The target was an immunoglobulin-like domain-containing protein from Clostridium.

Target sequence: MSNVPEKEAPVISGVKDVNLNINDKFNPLDGVSASDKTDGDLTSKIKVTGTVDTSKAGTYKLTYEVSNSKGVKTTKTCTVTVGTPAQNDTYDPSKVYNGGDKVVYNGKQYLCKWWVQGQAPGTTDAWQAL

Starting antibody Fv, with heavy chain (HC) and light chain (LC) each numbered sequentially: VH: DVQLQESGPSLVKPSQTLSLTCSVTGDSISSGSWSWIRKFPGNRLEYMGFVNPGGRAFYNPSLKSRISITRDTSKNQYYLDLNSVTTEDTATYYCANNGLDYWGQGTLVTVSA VL: DIVLTQSPATLSVTPGNSVSLSCRASQSLFDVLHWYQQKSHESPRLLIKYASTLVSGIPSRFSGSGSGTDFTLSINSVETEDFGMYFCQQGLKFPLTFGGGTKLEIK

Here is the predicted structure of the unmutated complex.
């Protein structure tokens, strides 16, 4: 192993955790860039591993990596969450609910048919018992 | 029958706060939710937000840093404050009930230097 | 936000003829789409709720149809008091949104 001067690593910017709805459009490289003091802009060299199926609820992991011309590698990871309906949250009277939302209220599940605020399941036609 | 009427200045300078009052007759404002909507030149309508029976307000995210909707149940009135206005805030402002089936007559507010 | 696209922007008609106005949504609304009329210097008036339910007091020459993303307002035998602006509005998701409107004018 040779003693070489300190090597500078490329910098990956813009990698963050993402929350998506079912079937949202998603491009993992949107807002992501890479730079290196020696090689300059490396954005086109970023490799992304992992896949996100936006049609399927779940959590997905993406790994971003880029190497400079000296072989120094930088890696960043993020989590992409698709969908929220797998858990039916307890009804919260402080929230705005939209058509398609589901809640648990008094031990029963309800579907929201159109937007509503402050009217509990069972008191308005906006909620459909499931 | 519910009636709503907007009041306030018709001219506001840029960077100031636009403040409007909606007076409601025929129903108590504490028993329902009450909205503000605006119509821009060129006929684009924008839903701005509402205040609920408990006095809590909910805003269109496009406006949430600039908008405040409040009420005074003793006067049966609710209010719109829109901060830091620009000429792009020139519009006819309407108050309405939550179902948007009862509207005020609208008031034109011009933002001009 | 849900985008509503109305067409045509302007519709010229001779009284007595029938017209249809289109509203298209950027995502399914199911039937949670409402229609308003606004005449000059008046506030909006609700005509049709939930795509096809005629509001009490609105003339029967007005009707609505459609579901999902494509909706139509029909006026059978247009009368002179029908000229003005027509807007669709979605009630499925907050914030509520409106279409850009169709101007109905005399030919």
């Amino acid at each position: 192993m040779s003693n070489v001067p300190e090597k500078e690593a490329p910098v990956i910017s813009g990698v963050k955790d993402v929350n998506l709805n079912i079937n949202d459009k998603f491009n993992p490289l949107d807002g992501v860039s890479a730079s290196d003091k020696t090689d300059g802009d490396l954005t086109s060299k970023i490799k992304v591993t992992g896949t996100v199926d936006t049609s399927k609820a779940g959590t997905y992991k993406l790994t971003y990596e880029v190497s400079n011309s000296k072989g120094v590698k930088t890696t960043k990871t993020c989590t992409v969450t698709v969908g929220t309906p797998a858990q039916n949250d307890t009804y919260d009277p402080s929230k705005v609910y939209n058509g398609g939302d589901k809640v648990v209220y008094n031990g029963k599940q309800y579907l929201c048919k159109w937007w509503v605020q402050g009217q509990a399941p069972g008191t308005t036609d906006a909620w459909q018992a499931l | 029958d519910v009636q709503l009427q907007e009041s306030g200045p018709s001219l506001v300078k840029p960077s100031q706060t636009l403040s409007l009052t909606c007076s409601v007759t025929g129903d108590s404002i504490s028993s329902g939710s009450w909205s503000w909507i605006r119509k821009f030149p060129g006929n684009r309508l924008e839903y701005m937000g509402f205040v609920n029976p408990g006095g809590r307000a909910f805003y269109n995210p496009s406006l949430k840093s600039r908008i405040s909707i409040t009420r005074d149940t003793s006067k049966n009135q609710y209010y719109l404050d829109l901060n830091s206005v620009t000429t792009e805030d020139t519009a006819t402002y309407y108050c309405a009930n939550n179902g948007l089936d009862y509207w005020g007559q609208g008031t034109l507010v011009t933002v001009s230097a | 936000d849900i985008v509503l696209t109305q067409s045509p922007a302007t519709l010229s008609v001779t009284p007595g003829n029938s017209v249809s106005l289109s509203c298209r949504a950027s995502q399914s609304l199911f039937d949670v789409l409402h229609w308003y009329q606004q005449k000059s210097h008046e506030s909006p008036r609700l005509l049709i709720k939930y795509a096809s339910t005629l509001v009490s007091g609105i003339p029967s020459r007005f009707s609505g149809s459609g579901s999902g993303t494509d909706f139509t307002l029909s006026i059978n035998s247009v009368e002179t008091e029908d000229f003005g602006m027509y807007f669709c509005q979605q009630g499925l998701k907050f914030p509520l949104t409106f279409g850009g409107g169709t101007k109905l004018e005399i030919k």

All structures and binding outcomes here were computed rather than measured.

Round 1 changed HC F to V at position 50 and N to V at position 98. F50, in CDR-H2, lay against target W115 and Q117, and N98, in CDR-H3, against W115. The complex was predicted to be far weaker than with the starting design, which remained the current lead. No reliable pose emerged, and either change could have been responsible.

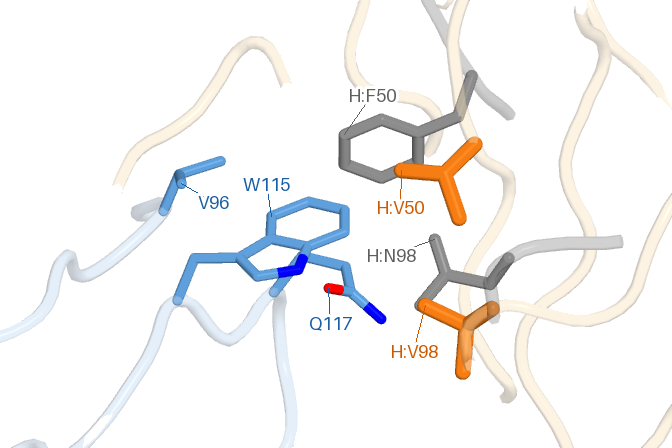
HC F to V at 50 and N to V at 98 near target V96, W115 and Q117, with old side chains gray, new ones orange and target residues blue. These views use one predicted model apiece and draw its polar contacts as dashes; the discussion ignores those that don't recur across predictions.

Round 2 changed only that HC ring beside target W115 and Q117, F to L at position 50. The variant was predicted to bind far worse, and its placement was uncertain. Leucine kept the hydrophobicity, so the broad aromatic face probably mattered, which would also fit the valine result.

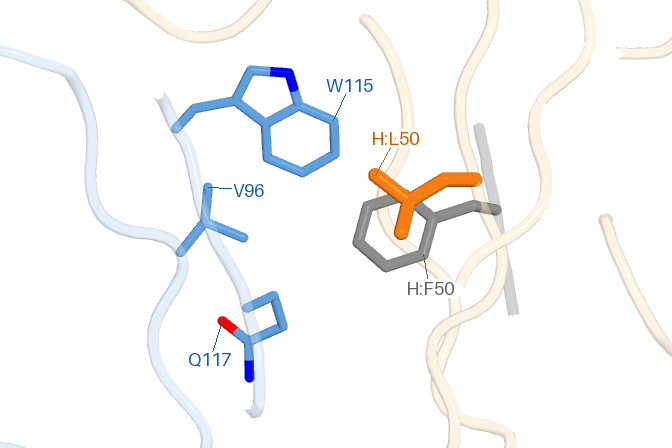
HC F to L at 50, with target V96, W115 and Q117.

Round 3 changed HC N to S at position 52, where the CDR-H2 amide hydrogen-bonded to target Q117. Predicted binding deteriorated sharply, with no dependable pose. Serine may have been too short to reach Q117.

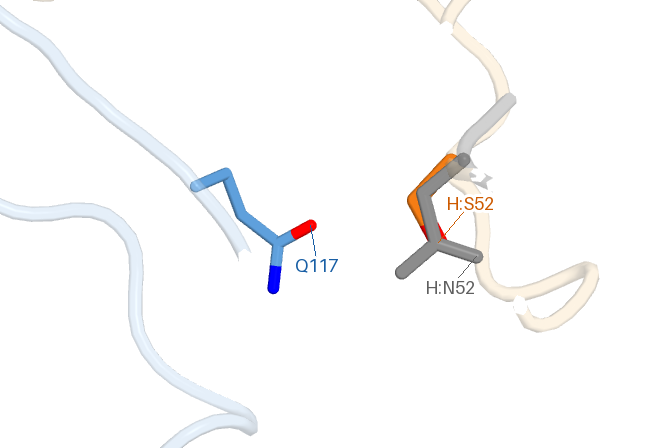
HC N to S at 52, overlaid on the earlier pose, with target Q117.

Round 4 changed HC R to N at position 56 and N to I at position 98, residues that touched target S94 and W115 respectively. The computed result was parity, and the current lead stayed. N56 had no lasting contact, while I98 rested on W115. Neither original side chain seemed essential.

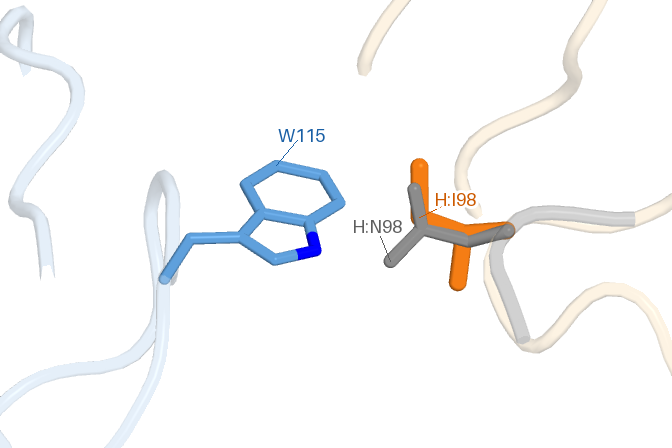
HC N to I at 98, with target W115.

Round 5 changed LC V to H at position 32, K to R at 93 and F to L at 94. V32, in CDR-L1, touched target W114. In CDR-L3, K93 touched target N98, while F94 covered V96 and W115 and made a backbone hydrogen bond to N98. Expected binding was greatly diminished. Lost aromatic packing was one possible cause, but there was no trustworthy pose and the changes could not be separated.

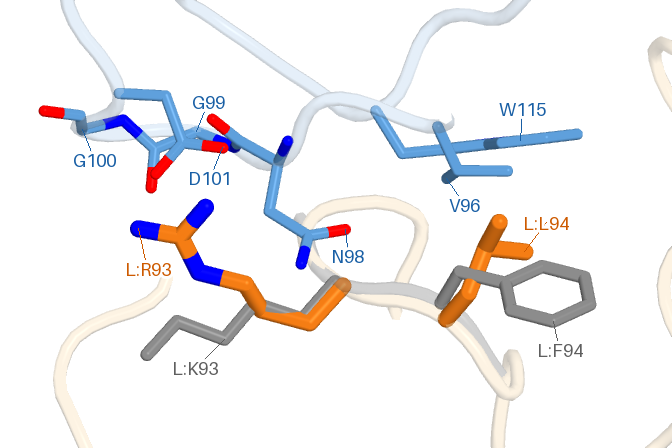
LC F to L at 94 and K to R at 93, overlaid on the earlier pose, near target V96, N98 and W115.

Round 6 changed HC I to V at position 29, N to D at 52 and R to I at 56. I29, in CDR-H1, had no regular target contact, N52 bonded to target Q117, and R56 touched S94. Once these were made, the modelled interaction was badly undermined and the pose unresolved. Aspartate lacks the amide's hydrogen-bond donor, which may have mattered, though the other changes could have contributed.

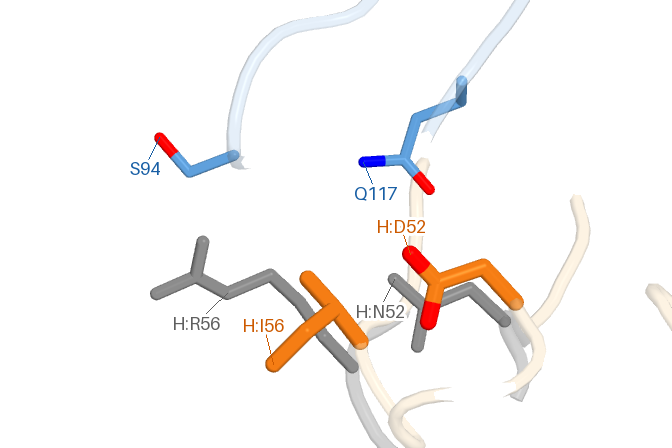
HC N to D at 52 and R to I at 56, overlaid on the earlier pose, with target S94 and Q117.

Round 7 changed LC Y to K at position 50 and L to P at 92. Y50, in CDR-L2, leaned on target W114. L92, in CDR-L3, packed against target G99 and paired its backbone with those of G99 and W115. The predicted complex was much less tight than the current lead's, with no settled pose. Proline has no backbone NH and lysine no ring, so either could have disrupted those contacts.

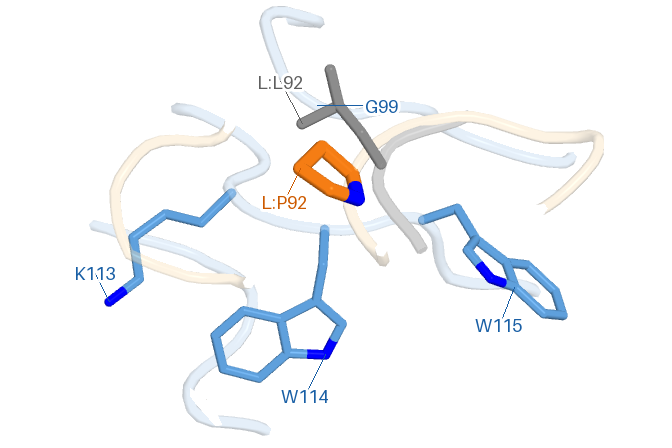
LC L to P at 92, with target G99, K113, W114 and W115.

Round 8 changed LC V to Q at position 32, beside target W114, and F to M at 94, beside V96, N98 and W115. The variant was expected to bind much worse and could not be placed reliably. As in round 5, a more polar residue at 32 came with loss of the ring at 94, leaving both under suspicion.

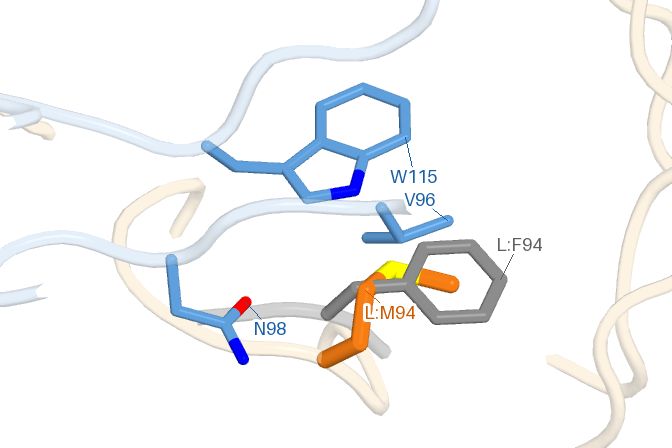
LC F to M at 94, with target V96, N98 and W115.

Round 9 changed LC K to S at position 93, which lay along target N98. Computed binding deteriorated, though less than in the previous round, and the pose was uncertain. Serine probably offered less packing surface than lysine's long chain.

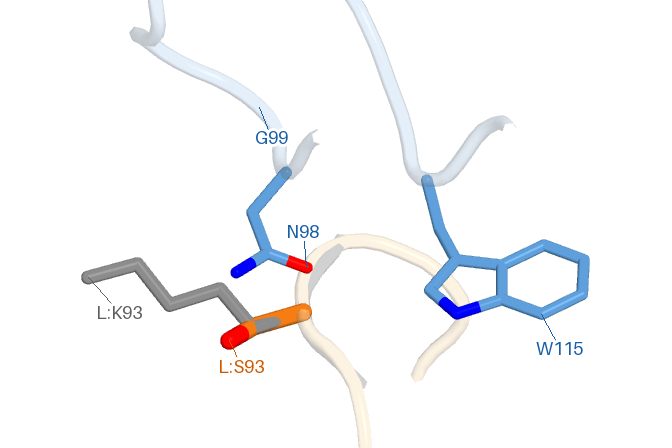
LC K to S at 93, with target N98, G99 and W115.

Round 10 changed HC N to V at position 98, next to target W115, and LC L to D at 92, next to G99 and W115. The prediction was a large loss relative to the current lead, without a credible pose. Since HC 98 had accepted the similar isoleucine, a charge replacing the leucine was the likelier cause.

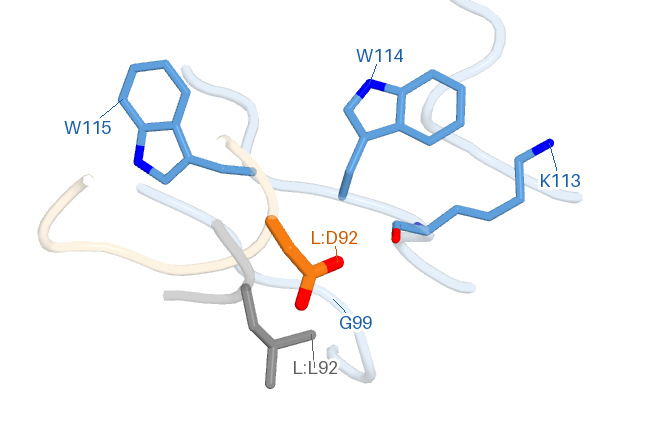
LC L to D at 92, with target G99, K113, W114 and W115.

Round 11 changed LC L to N at position 96, a CDR-L3 residue packed against target W115. Predicted binding was greatly enhanced, and this became the current lead. N96 kept the packing and added a hydrogen bond to W115, while HC N98 now only grazed that residue. Tryptophan carries an indole NH, and supplying a partner for it plausibly explained the gain.

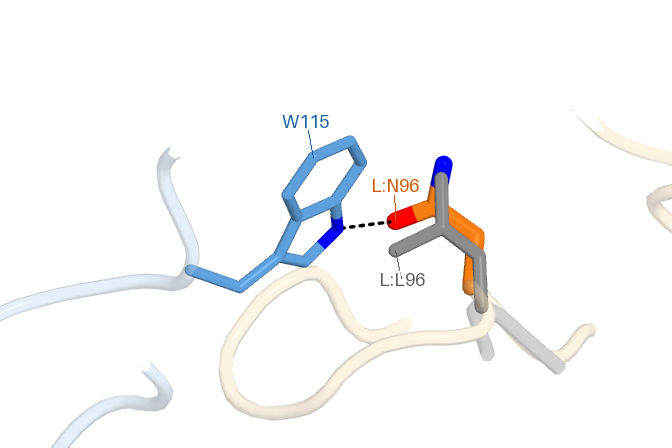
LC L to N at 96, with target W115.

Round 12 changed LC L to Q at position 92, the residue backbone-paired with target G99 and W115. With this made, the computed interaction was severely weakened and no clear pose remained. Glutamine can form the same backbone bonds, so the position probably needed a more hydrophobic side chain.

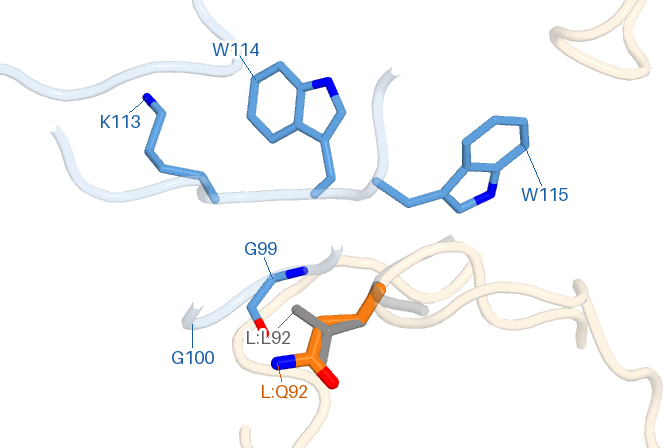
LC L to Q at 92, with target G99, G100, K113, W114 and W115.

Round 13 changed HC N to M at position 98, then just brushing target W115. The complex was modelled as about as tight as the current lead's, and the change was not kept. M98 packed against W115, and HC R56 picked up contact with target S94, but the extra packing apparently added little.

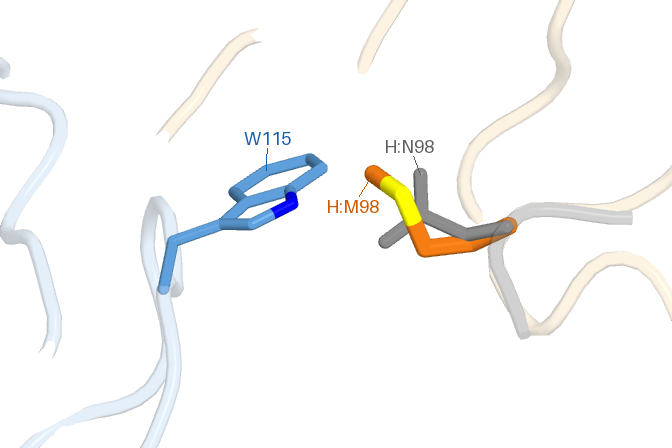
HC N to M at 98, with target W115.

Round 14 changed LC Y to F at position 50, against target W114, and L to Y at 92, against G99 and W115. The variant was predicted to bind better and became the current lead. F50 still packed on W114. Y92 retained leucine's contacts, reached target K113 and hydrogen-bonded to the G100 backbone. That extra reach suggested tyrosine helped, although neither change was tried alone.

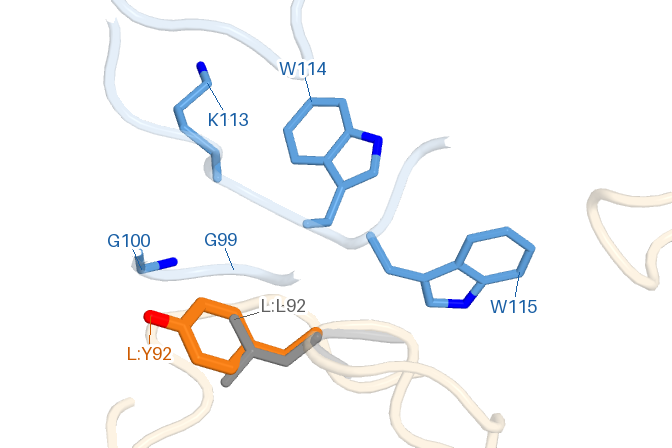
LC L to Y at 92, with target G99, G100, K113, W114 and W115.

Round 15 changed HC G to Y at position 99, LC G to N at 91 and LC N to D at 96. HC G99, in CDR-H3, had no stable contact. LC G91, in CDR-L3, paired backbones with target W115, which N96 both bonded to and packed against. Expected binding improved, and all three changes entered the current lead. Y99 only skimmed target Q119, N91 kept the backbone bond, and D96 kept the hydrogen bond but not the packing. A carboxylate may accept more strongly from the indole NH, but the contacts did not establish the source of the gain.

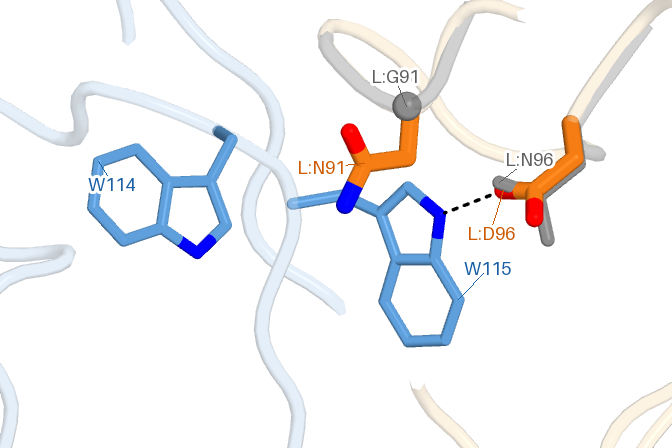
LC G to N at 91 and N to D at 96, with target W114 and W115.

Round 16 changed HC F to Y at position 58, LC Y to F at 92 and LC F to Y at 94. F58, in CDR-H2, lay on target V96 and Q117; Y92 met G99, G100, K113 and W115; F94 met V96, N98 and W115. The predicted result was parity, so the current lead stood. Y58 added hydrogen bonds to Q117 and the target S94 backbone, while HC R56 lost its bond to that backbone. F92 gave up G100 and K113, and Y94 preserved the existing contacts. Gains and losses may have cancelled.

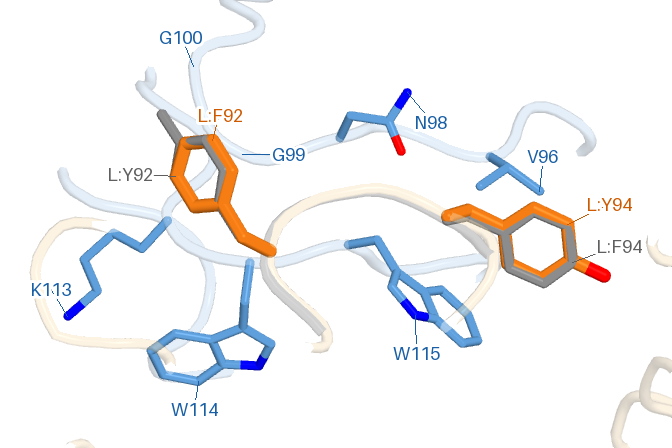
LC Y to F at 92 and F to Y at 94, near target V96, N98, G99, G100, K113 and W115.

The best design was therefore that of round 15, carrying HC Y99 and LC F50, N91, Y92 and D96. It had a confidently modelled interface and was predicted to bind far better than the start.

Final sequence: VH: DVQLQESGPSLVKPSQTLSLTCSVTGDSISSGSWSWIRKFPGNRLEYMGFVNPGGRAFYNPSLKSRISITRDTSKNQYYLDLNSVTTEDTATYYCANNYLDYWGQGTLVTVSA VL: DIVLTQSPATLSVTPGNSVSLSCRASQSLFDVLHWYQQKSHESPRLLIKFASTLVSGIPSRFSGSGSGTDFTLSINSVETEDFGMYFCQQNYKFPDTFGGGTKLEIK

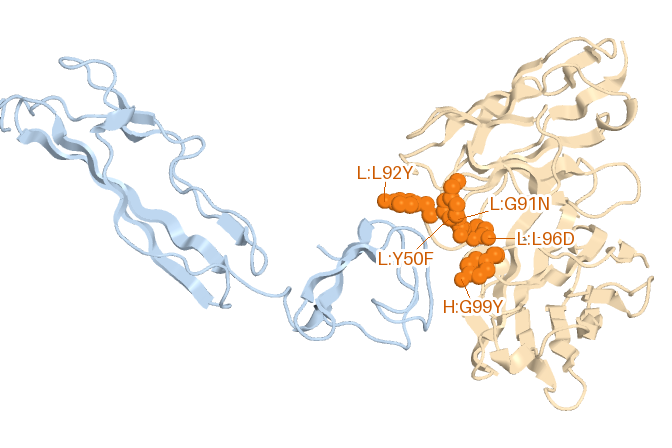
The whole final complex, target pale blue and binder pale orange, with side chains that differ from the start as orange spheres.

Overall, the predictions favored a binder built around target W115, with a hydrogen-bond acceptor (N or D) at LC 96, backbone pairing from LC 91 and 92, and aromatic rings at HC 50 and LC 94. LC 92 suited leucine or an aromatic, with tyrosine also reaching target G100 and K113. Target Q117 was best served by asparagine at HC 52 and a ring at HC 58, target N98 by lysine at LC 93, and W114 by valine at LC 32 and a ring at LC 50. HC 56 and 98 appeared more forgiving.

The predictions argued against leucine at HC 50, serine at HC 52 or LC 93, and glutamine at LC 92. On weaker evidence, from combined changes, they also disfavored valine at HC 50, aspartate at HC 52, proline or aspartate at LC 92, polar residues at LC 32, and losing the ring at LC 50 or 94.